# Editing a nanobody against a DUF1330 domain-containing protein

Target, a bacterial DUF1330 domain-containing protein: MQVSNAVNPTQEQLQKFLASDFTGPVAMLNLLKFNTSAAYADGRETDLTGQQAYALYGQQMAPFVFSNGGKLLYSGSAEFTMLGEVEQLWDAVAIMEYPSKEAFVEIVAQPEVHKFAVHREAGLEGQLLIATSQNV

Starting nanobody, numbered sequentially like the target: EVQLVESGGGQVETGGSLRLSCQASGSVKGILLEAWFRQRPGKEREFVATILTLTGKTTYGSSVKGRFTISRDNAKSTVYLQMNSLKPEDTAVYYCYAGLLPSESWGQGTQVTVSS

The two are predicted to dock like this:
Amino acid sequence: MQVSNAVNPTQEQLQKFLASDFTGPVAMLNLLKFNTSAAYADGRETDLTGQQAYALYGQQMAPFVFSNGGKLLYSGSAEFTMLGEVEQLWDAVAIMEYPSKEAFVEIVAQPEVHKFAVHREAGLEGQLLIATSQNV
Amino acid sequence: EVQLVESGGGQVETGGSLRLSCQASGSVKGILLEAWFRQRPGKEREFVATILTLTGKTTYGSSVKGRFTISRDNAKSTVYLQMNSLKPEDTAVYYCYAGLLPSESWGQGTQVTVSS
């Protein structure tokens, strides 16, 4: 099984997600890998680490998500691969719940999120984002 | 790339109605949601209404809920804002917005003026 991190979903992934039969609340599993140093697309100089830049995104994004019906289910550091193998372990794990797949898309496509996203793009080397449903 | 062109703005009396249109062209298949925002004189741009492209789900700002209706014609790649029971405080430049990931597109804006 090959794993490939990315920063943004493809249009095909988003369209298939929205067209899927999946209904109800979405628990989004984030497996996050940070840049060592923040790398802004505009080329600005910075002393921030990738994780620190991602935290600037998180500080603005989290209240926005919460006000739109989302909630944080879990946040933690990835410490050790206890079973299995990956070439490089992710740095952090977060699980954010959204009321629905439509709510997720409605939230992340907002203009406010594009303003915050410069920090995410500067901090994030790549991630997996896996939509899950909670089976009671 | 997506281009958005608004139309339908103008002047109307208090209590009147207007219908704004926003036609999208270019890479329209990538659009996830469309929205209307407005900028009232001396104020920051504010949210008016949103429609999800695939599902048609709509959401409204509290100041316009019950008076404004957003809708979409998928065949024409056009989104509409039906504005009823207009008030002087609805006077603003109205902007069409299309959200894609990772990008976005804005229209040039259309003026709506509601007179007493």

All structures and outcomes here were computed, with nothing measured in a lab.

## 1. Leu32Ala+Leu52Phe+Leu101Val

Applied to the starting design, Leu32Ala+Leu52Phe+Leu101Val strongly favored predicted binding. In CDR1, Ala32 kept target Val105 but gave up Leu14. In CDR2, Phe52 stayed against target Glu106 and traded Glu102 for Gln110. In CDR3, Val101 added target Pro9 and Ala109 to its contacts with Leu14 and Val108, keeping its backbone hydrogen bond to Gln11.

Elsewhere, binder Leu33 and Leu54 gained contacts, while Tyr97 lost its hydrogen bond to target His114 and Trp106 left Pro111. Smaller side chains may have settled better on this hydrophobic surface, but no single edit could be credited. This mutant became the current lead.

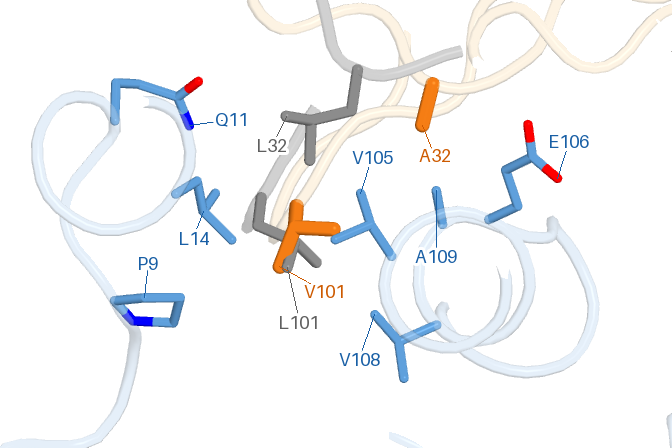
Leu101Val and Leu32Ala near target Pro9, Leu14, Val105 and Val108, with old side chains gray, new ones orange and target residues blue. In every panel, a dashed line is a polar contact in that particular model; the text follows the consensus of the predictions, so the two can differ.

## 2. Glu104Gln

The modelled grip of the Glu104Gln mutant loosened. Both side chains lay against target His114, so contacts did not explain the loss. Glutamine has glutamate's shape without its charge, suggesting that a negative charge suited this CDR3 position.

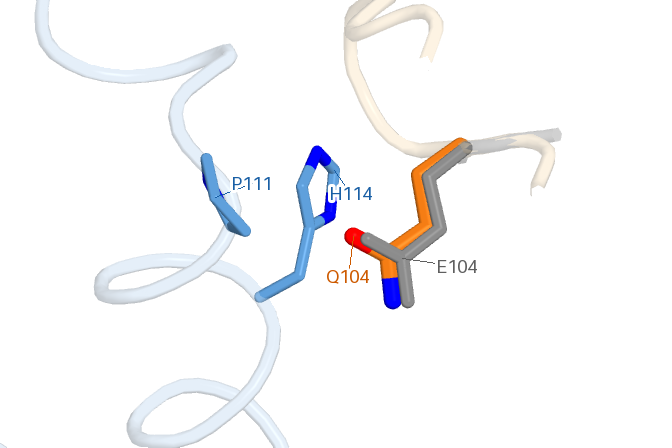
Glu104Gln beside target Pro111 and His114.

## 3. Lys29Thr+Leu33Phe+Tyr97Phe

The Lys29Thr+Leu33Phe+Tyr97Phe change seemed to hurt predicted binding badly. In the current lead, Lys29 grazed target Gln15, Leu33 rested on Ala109 and Gln110, and Tyr97 met Pro111. The mutant could not be placed reliably, leaving its contacts and the cause uncertain.

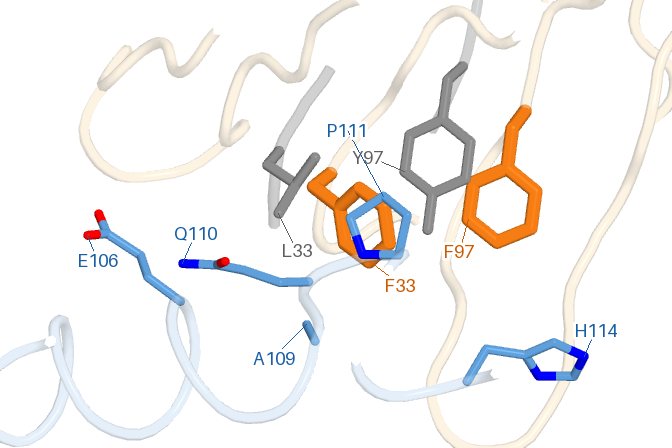
Leu33Phe and Tyr97Phe with target Ala109, Gln110 and Pro111.

## 4. Leu100Glu

Leu100Glu was expected to strengthen the complex, and it joined the current lead. This CDR3 position hydrogen-bonded to target His114 through the backbone both before and after. With no new contact to explain the gain, one possibility was that glutamate suited a water-exposed site better than leucine.

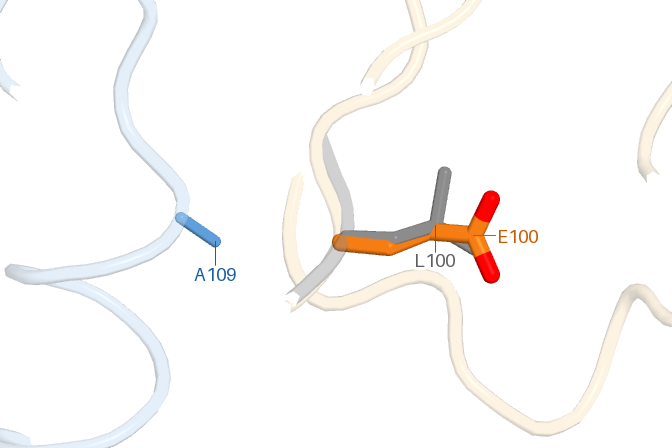
Leu100Glu near target Ala109.

## 5. Val28Thr

The Val28Thr mutant was predicted to be on par with the current lead and was not kept. Neither side chain at this CDR1 position touched the target consistently, which probably explained why replacing a methyl with a hydroxyl mattered little.

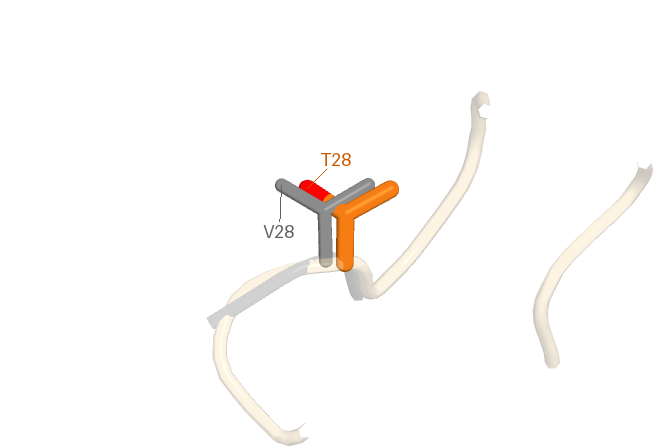
Val28Thr, with no target residue close enough to draw.

## 6. Ala32Ile+Glu100Leu+Glu104Asn

Introducing Ala32Ile+Glu100Leu+Glu104Asn greatly decreased predicted affinity. Ile32 reached target Ala109 as well as Val105, and positions 100 and 104 still engaged His114. However, binder Phe52 lost target Gln110, and Leu54 lost its packing and backbone hydrogen bond with Glu106. The bulkier isoleucine may have displaced CDR2, but the mutant also removed two glutamates favored in earlier comparisons.

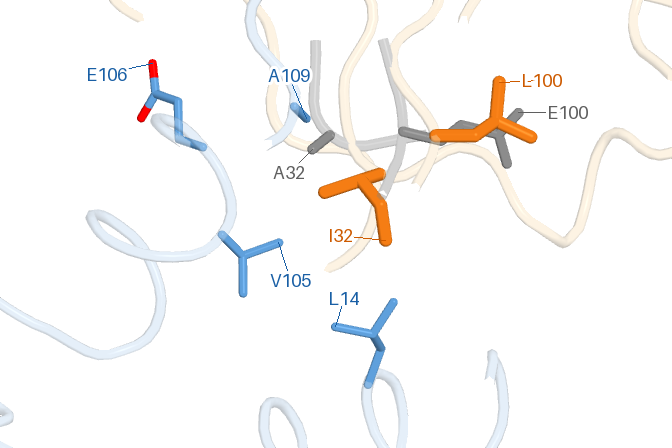
Ala32Ile and Glu100Leu with target Leu14, Val105, Glu106 and Ala109.

## 7. Leu54Phe

Applied to the current lead, Leu54Phe favored predicted binding and was carried forward. Like leucine, this CDR2 phenylalanine touched target Leu18, Glu102, Val105 and Glu106, with a backbone hydrogen bond to Glu106. The partners were unchanged, but a broad ring plausibly covered their nonpolar atoms more fully.

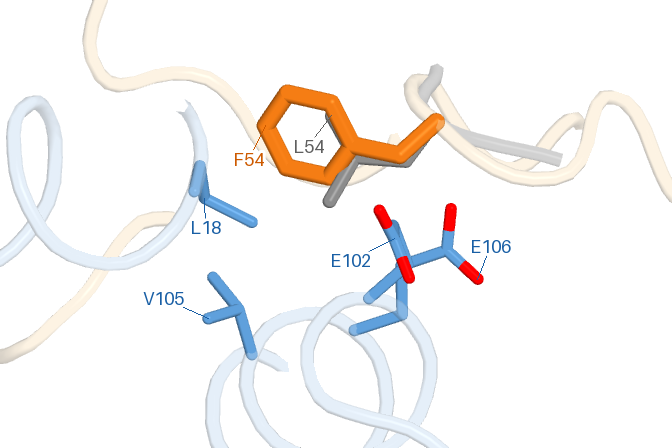
Leu54Phe among target Leu18, Glu102, Val105 and Glu106.

## 8. Tyr97Phe+Ser103Leu+Glu104Leu

The computed grip of the Tyr97Phe+Ser103Leu+Glu104Leu mutant loosened sharply. Phe97 still met target Pro111 and Leu104 still met His114, but Leu103 only brushed His114, where serine had made a backbone hydrogen bond. Removing three polar groups from CDR3 may have been costly, though their shares could not be separated.

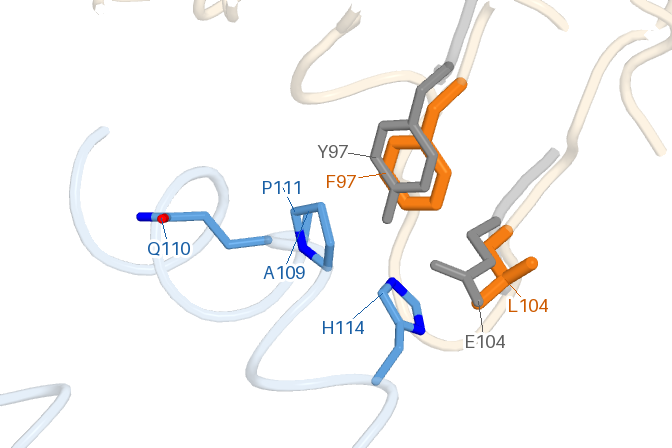
Tyr97Phe and Glu104Leu near target Pro111 and His114.

## 9. Pro102Asp

The Pro102Asp change seemed to do nothing to predicted binding and was not kept. Aspartate stayed against target Asn8 but lost the backbone hydrogen bond to His114. Neighboring binder Val101 also lost its bond to target Gln11 and its contact with Ala109. Why these losses went unpenalized was unclear.

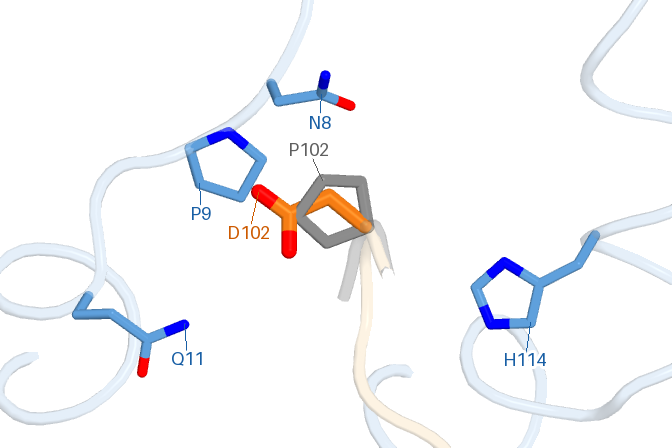
Pro102Asp with target Asn8, Pro9, Gln11 and His114.

## 10. Tyr97Phe

Tyr97Phe alone was expected to weaken the complex. Either ring lay against target Pro111, so contacts did not account for the difference. The hydroxyl had bonded to target His114 and the Ala109 backbone in the starting design, and perhaps still offered transient polar interactions. Its removal may have contributed to the losses in mutants 3 and 8.

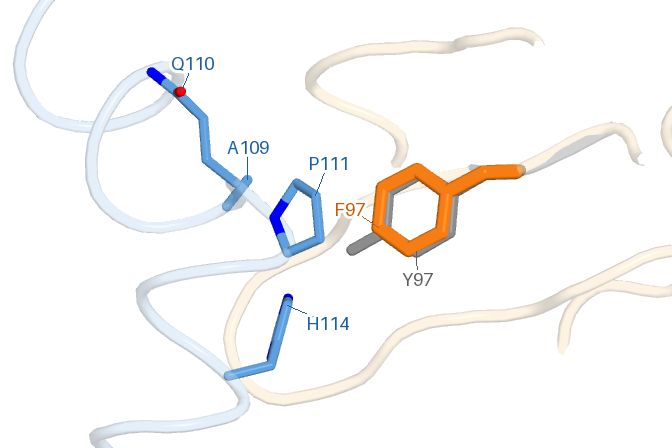
Tyr97Phe near target Ala109, Pro111 and His114.

## 11. Phe54Leu+Tyr97Ile+Glu104Ser

The Phe54Leu+Tyr97Ile+Glu104Ser mutant was predicted to bind far more loosely than the current lead. No trustworthy arrangement emerged, so its contacts were unknown. It removed the rings facing target Leu18 and Pro111 and the charge beside His114, three changes whose costs may have accumulated.

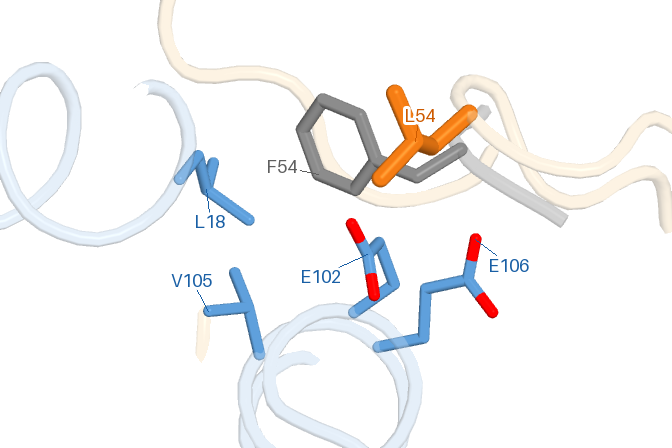
Phe54Leu, laid onto the earlier design's pose, with target Leu18, Glu102, Val105 and Glu106.

## 12. Lys29His+Glu100Asp+Val101Pro

Introducing Lys29His+Glu100Asp+Val101Pro decreased predicted affinity. His29, like lysine, only skimmed target Gln15. Asp100 lost the backbone bond to target His114 and just grazed Gln11. Pro101 kept target Val108 and Ala109 but lost Pro9, Leu14 and the bond to Gln11. Binder Pro102 also lost its bond to His114, although Tyr97 gained one to the Ala109 backbone. Proline restricts the backbone and has no amide hydrogen, so it may have reshaped CDR3, but it was not tested alone.

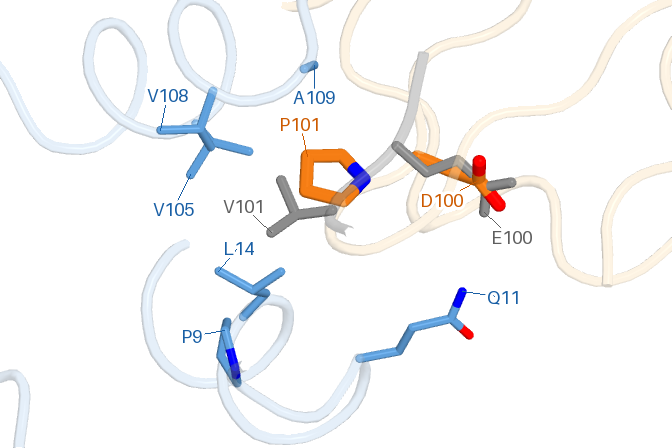
Val101Pro and Glu100Asp near target Pro9, Gln11, Leu14 and Val108.

## 13. Phe52Trp

Applied to the current lead, Phe52Trp strongly disfavored predicted binding. Both rings touched target Glu106 and Gln110, so the contacts gave no explanation. The larger indole may have fitted poorly in a space that accommodated leucine and phenylalanine.

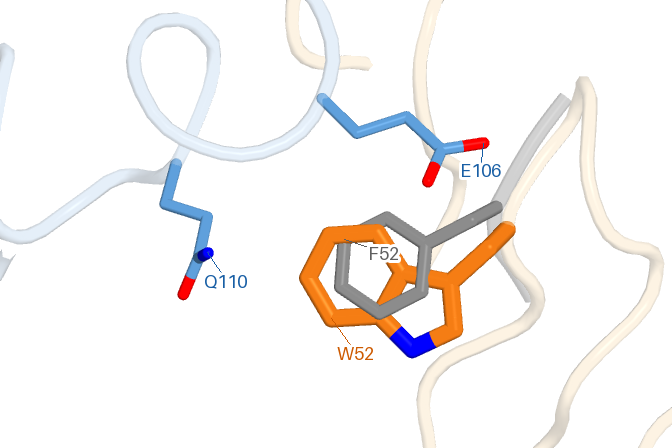
Phe52Trp against target Glu106 and Gln110.

## 14. Ser103Asn

The modelled grip of the Ser103Asn mutant neither tightened nor loosened, and serine was retained. The hydrogen bond to target His114 persisted. It came from the backbone, which probably let either small polar side chain serve.

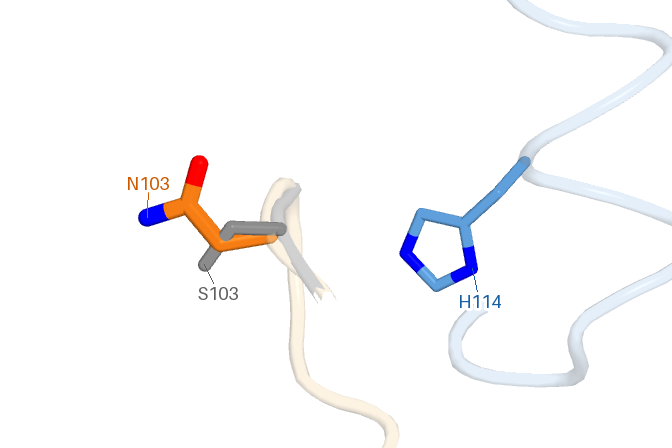
Ser103Asn beside target His114.

## 15. Phe54Tyr

The Phe54Tyr change seemed to leave predicted binding as it was, and phenylalanine stayed. Tyrosine kept the same contacts with target Leu18, Glu102, Val105 and Glu106, including the backbone bond. Its hydroxyl gained no partner, suggesting that the ring supplied the advantage over leucine.

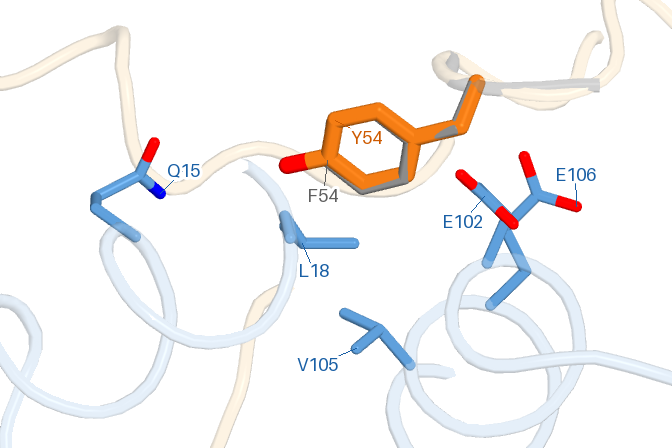
Phe54Tyr with target Gln15, Leu18, Glu102, Val105 and Glu106.

## 16. Ala32Val+Val101Ile+Pro102Gly

Ala32Val+Val101Ile+Pro102Gly was expected to weaken the complex greatly. Val32 kept target Val105 but exchanged Glu106 for Ala109. Ile101 kept target Pro9 and Val108 and gained Val105, but lost Leu14, Ala109 and the bond to Gln11. Gly102 made only glancing contact with target Asn8, His114 and Glu121, and binder Phe54 left Glu102. Crowding at positions 32 and 101, a more flexible loop, or both could have been responsible.

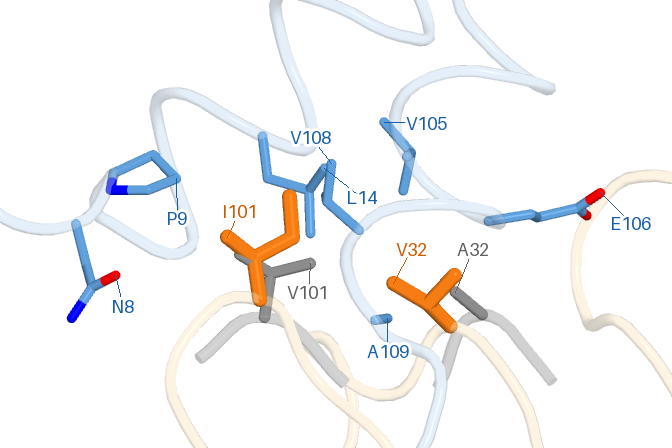
Val101Ile and Ala32Val near target Pro9, Leu14, Val105, Val108 and Ala109.

## The best design and what the target wants

The best design came from mutant 7 and carried Leu32Ala+Leu52Phe+Leu54Phe+Leu100Glu+Leu101Val. It had a confidently modelled interface and was predicted to bind far better than the start.

Final sequence: EVQLVESGGGQVETGGSLRLSCQASGSVKGIALEAWFRQRPGKEREFVATIFTFTGKTTYGSSVKGRFTISRDNAKSTVYLQMNSLKPEDTAVYYCYAGEVPSESWGQGTQVTVSS

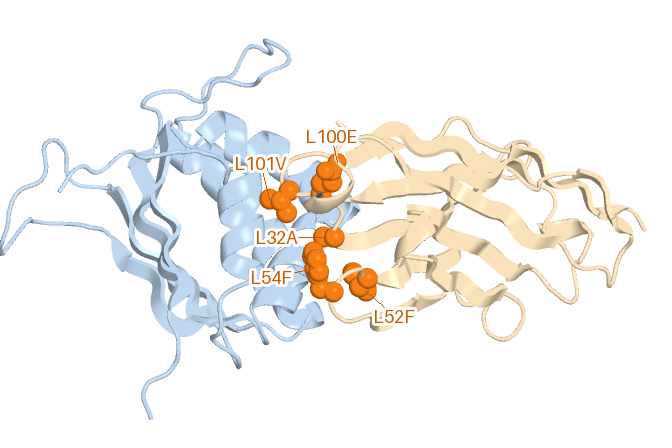
The whole final complex, with the target pale blue, the binder pale orange and side chains that differ from the start as orange spheres.

The predictions favored compact nonpolar residues against the target's helical surface: binder Ala32 on Val105, and Val101 among Pro9, Leu14, Val108 and Ala109. This evidence came only from combined edits. In CDR2, they favored phenylalanine or tyrosine at 54, over target Leu18 and Val105, while Phe52 suited Glu106 and Gln110. Binder Leu33, Phe37 and Thr55 also contributed contacts, to target Ala109, Pro111 and Glu106 respectively.

In CDR3, the predictions favored Tyr97 against target Pro111, and glutamates at 100 and 104 in the loop that hydrogen-bonded to His114 through its backbone. Threonine at 28, aspartate at 102 and asparagine at 103 were tolerated.

They argued against tryptophan at 52, removing the Tyr97 hydroxyl and neutralizing Glu104. Less certainly, they also discouraged larger side chains at 32 and proline or extra bulk at 101.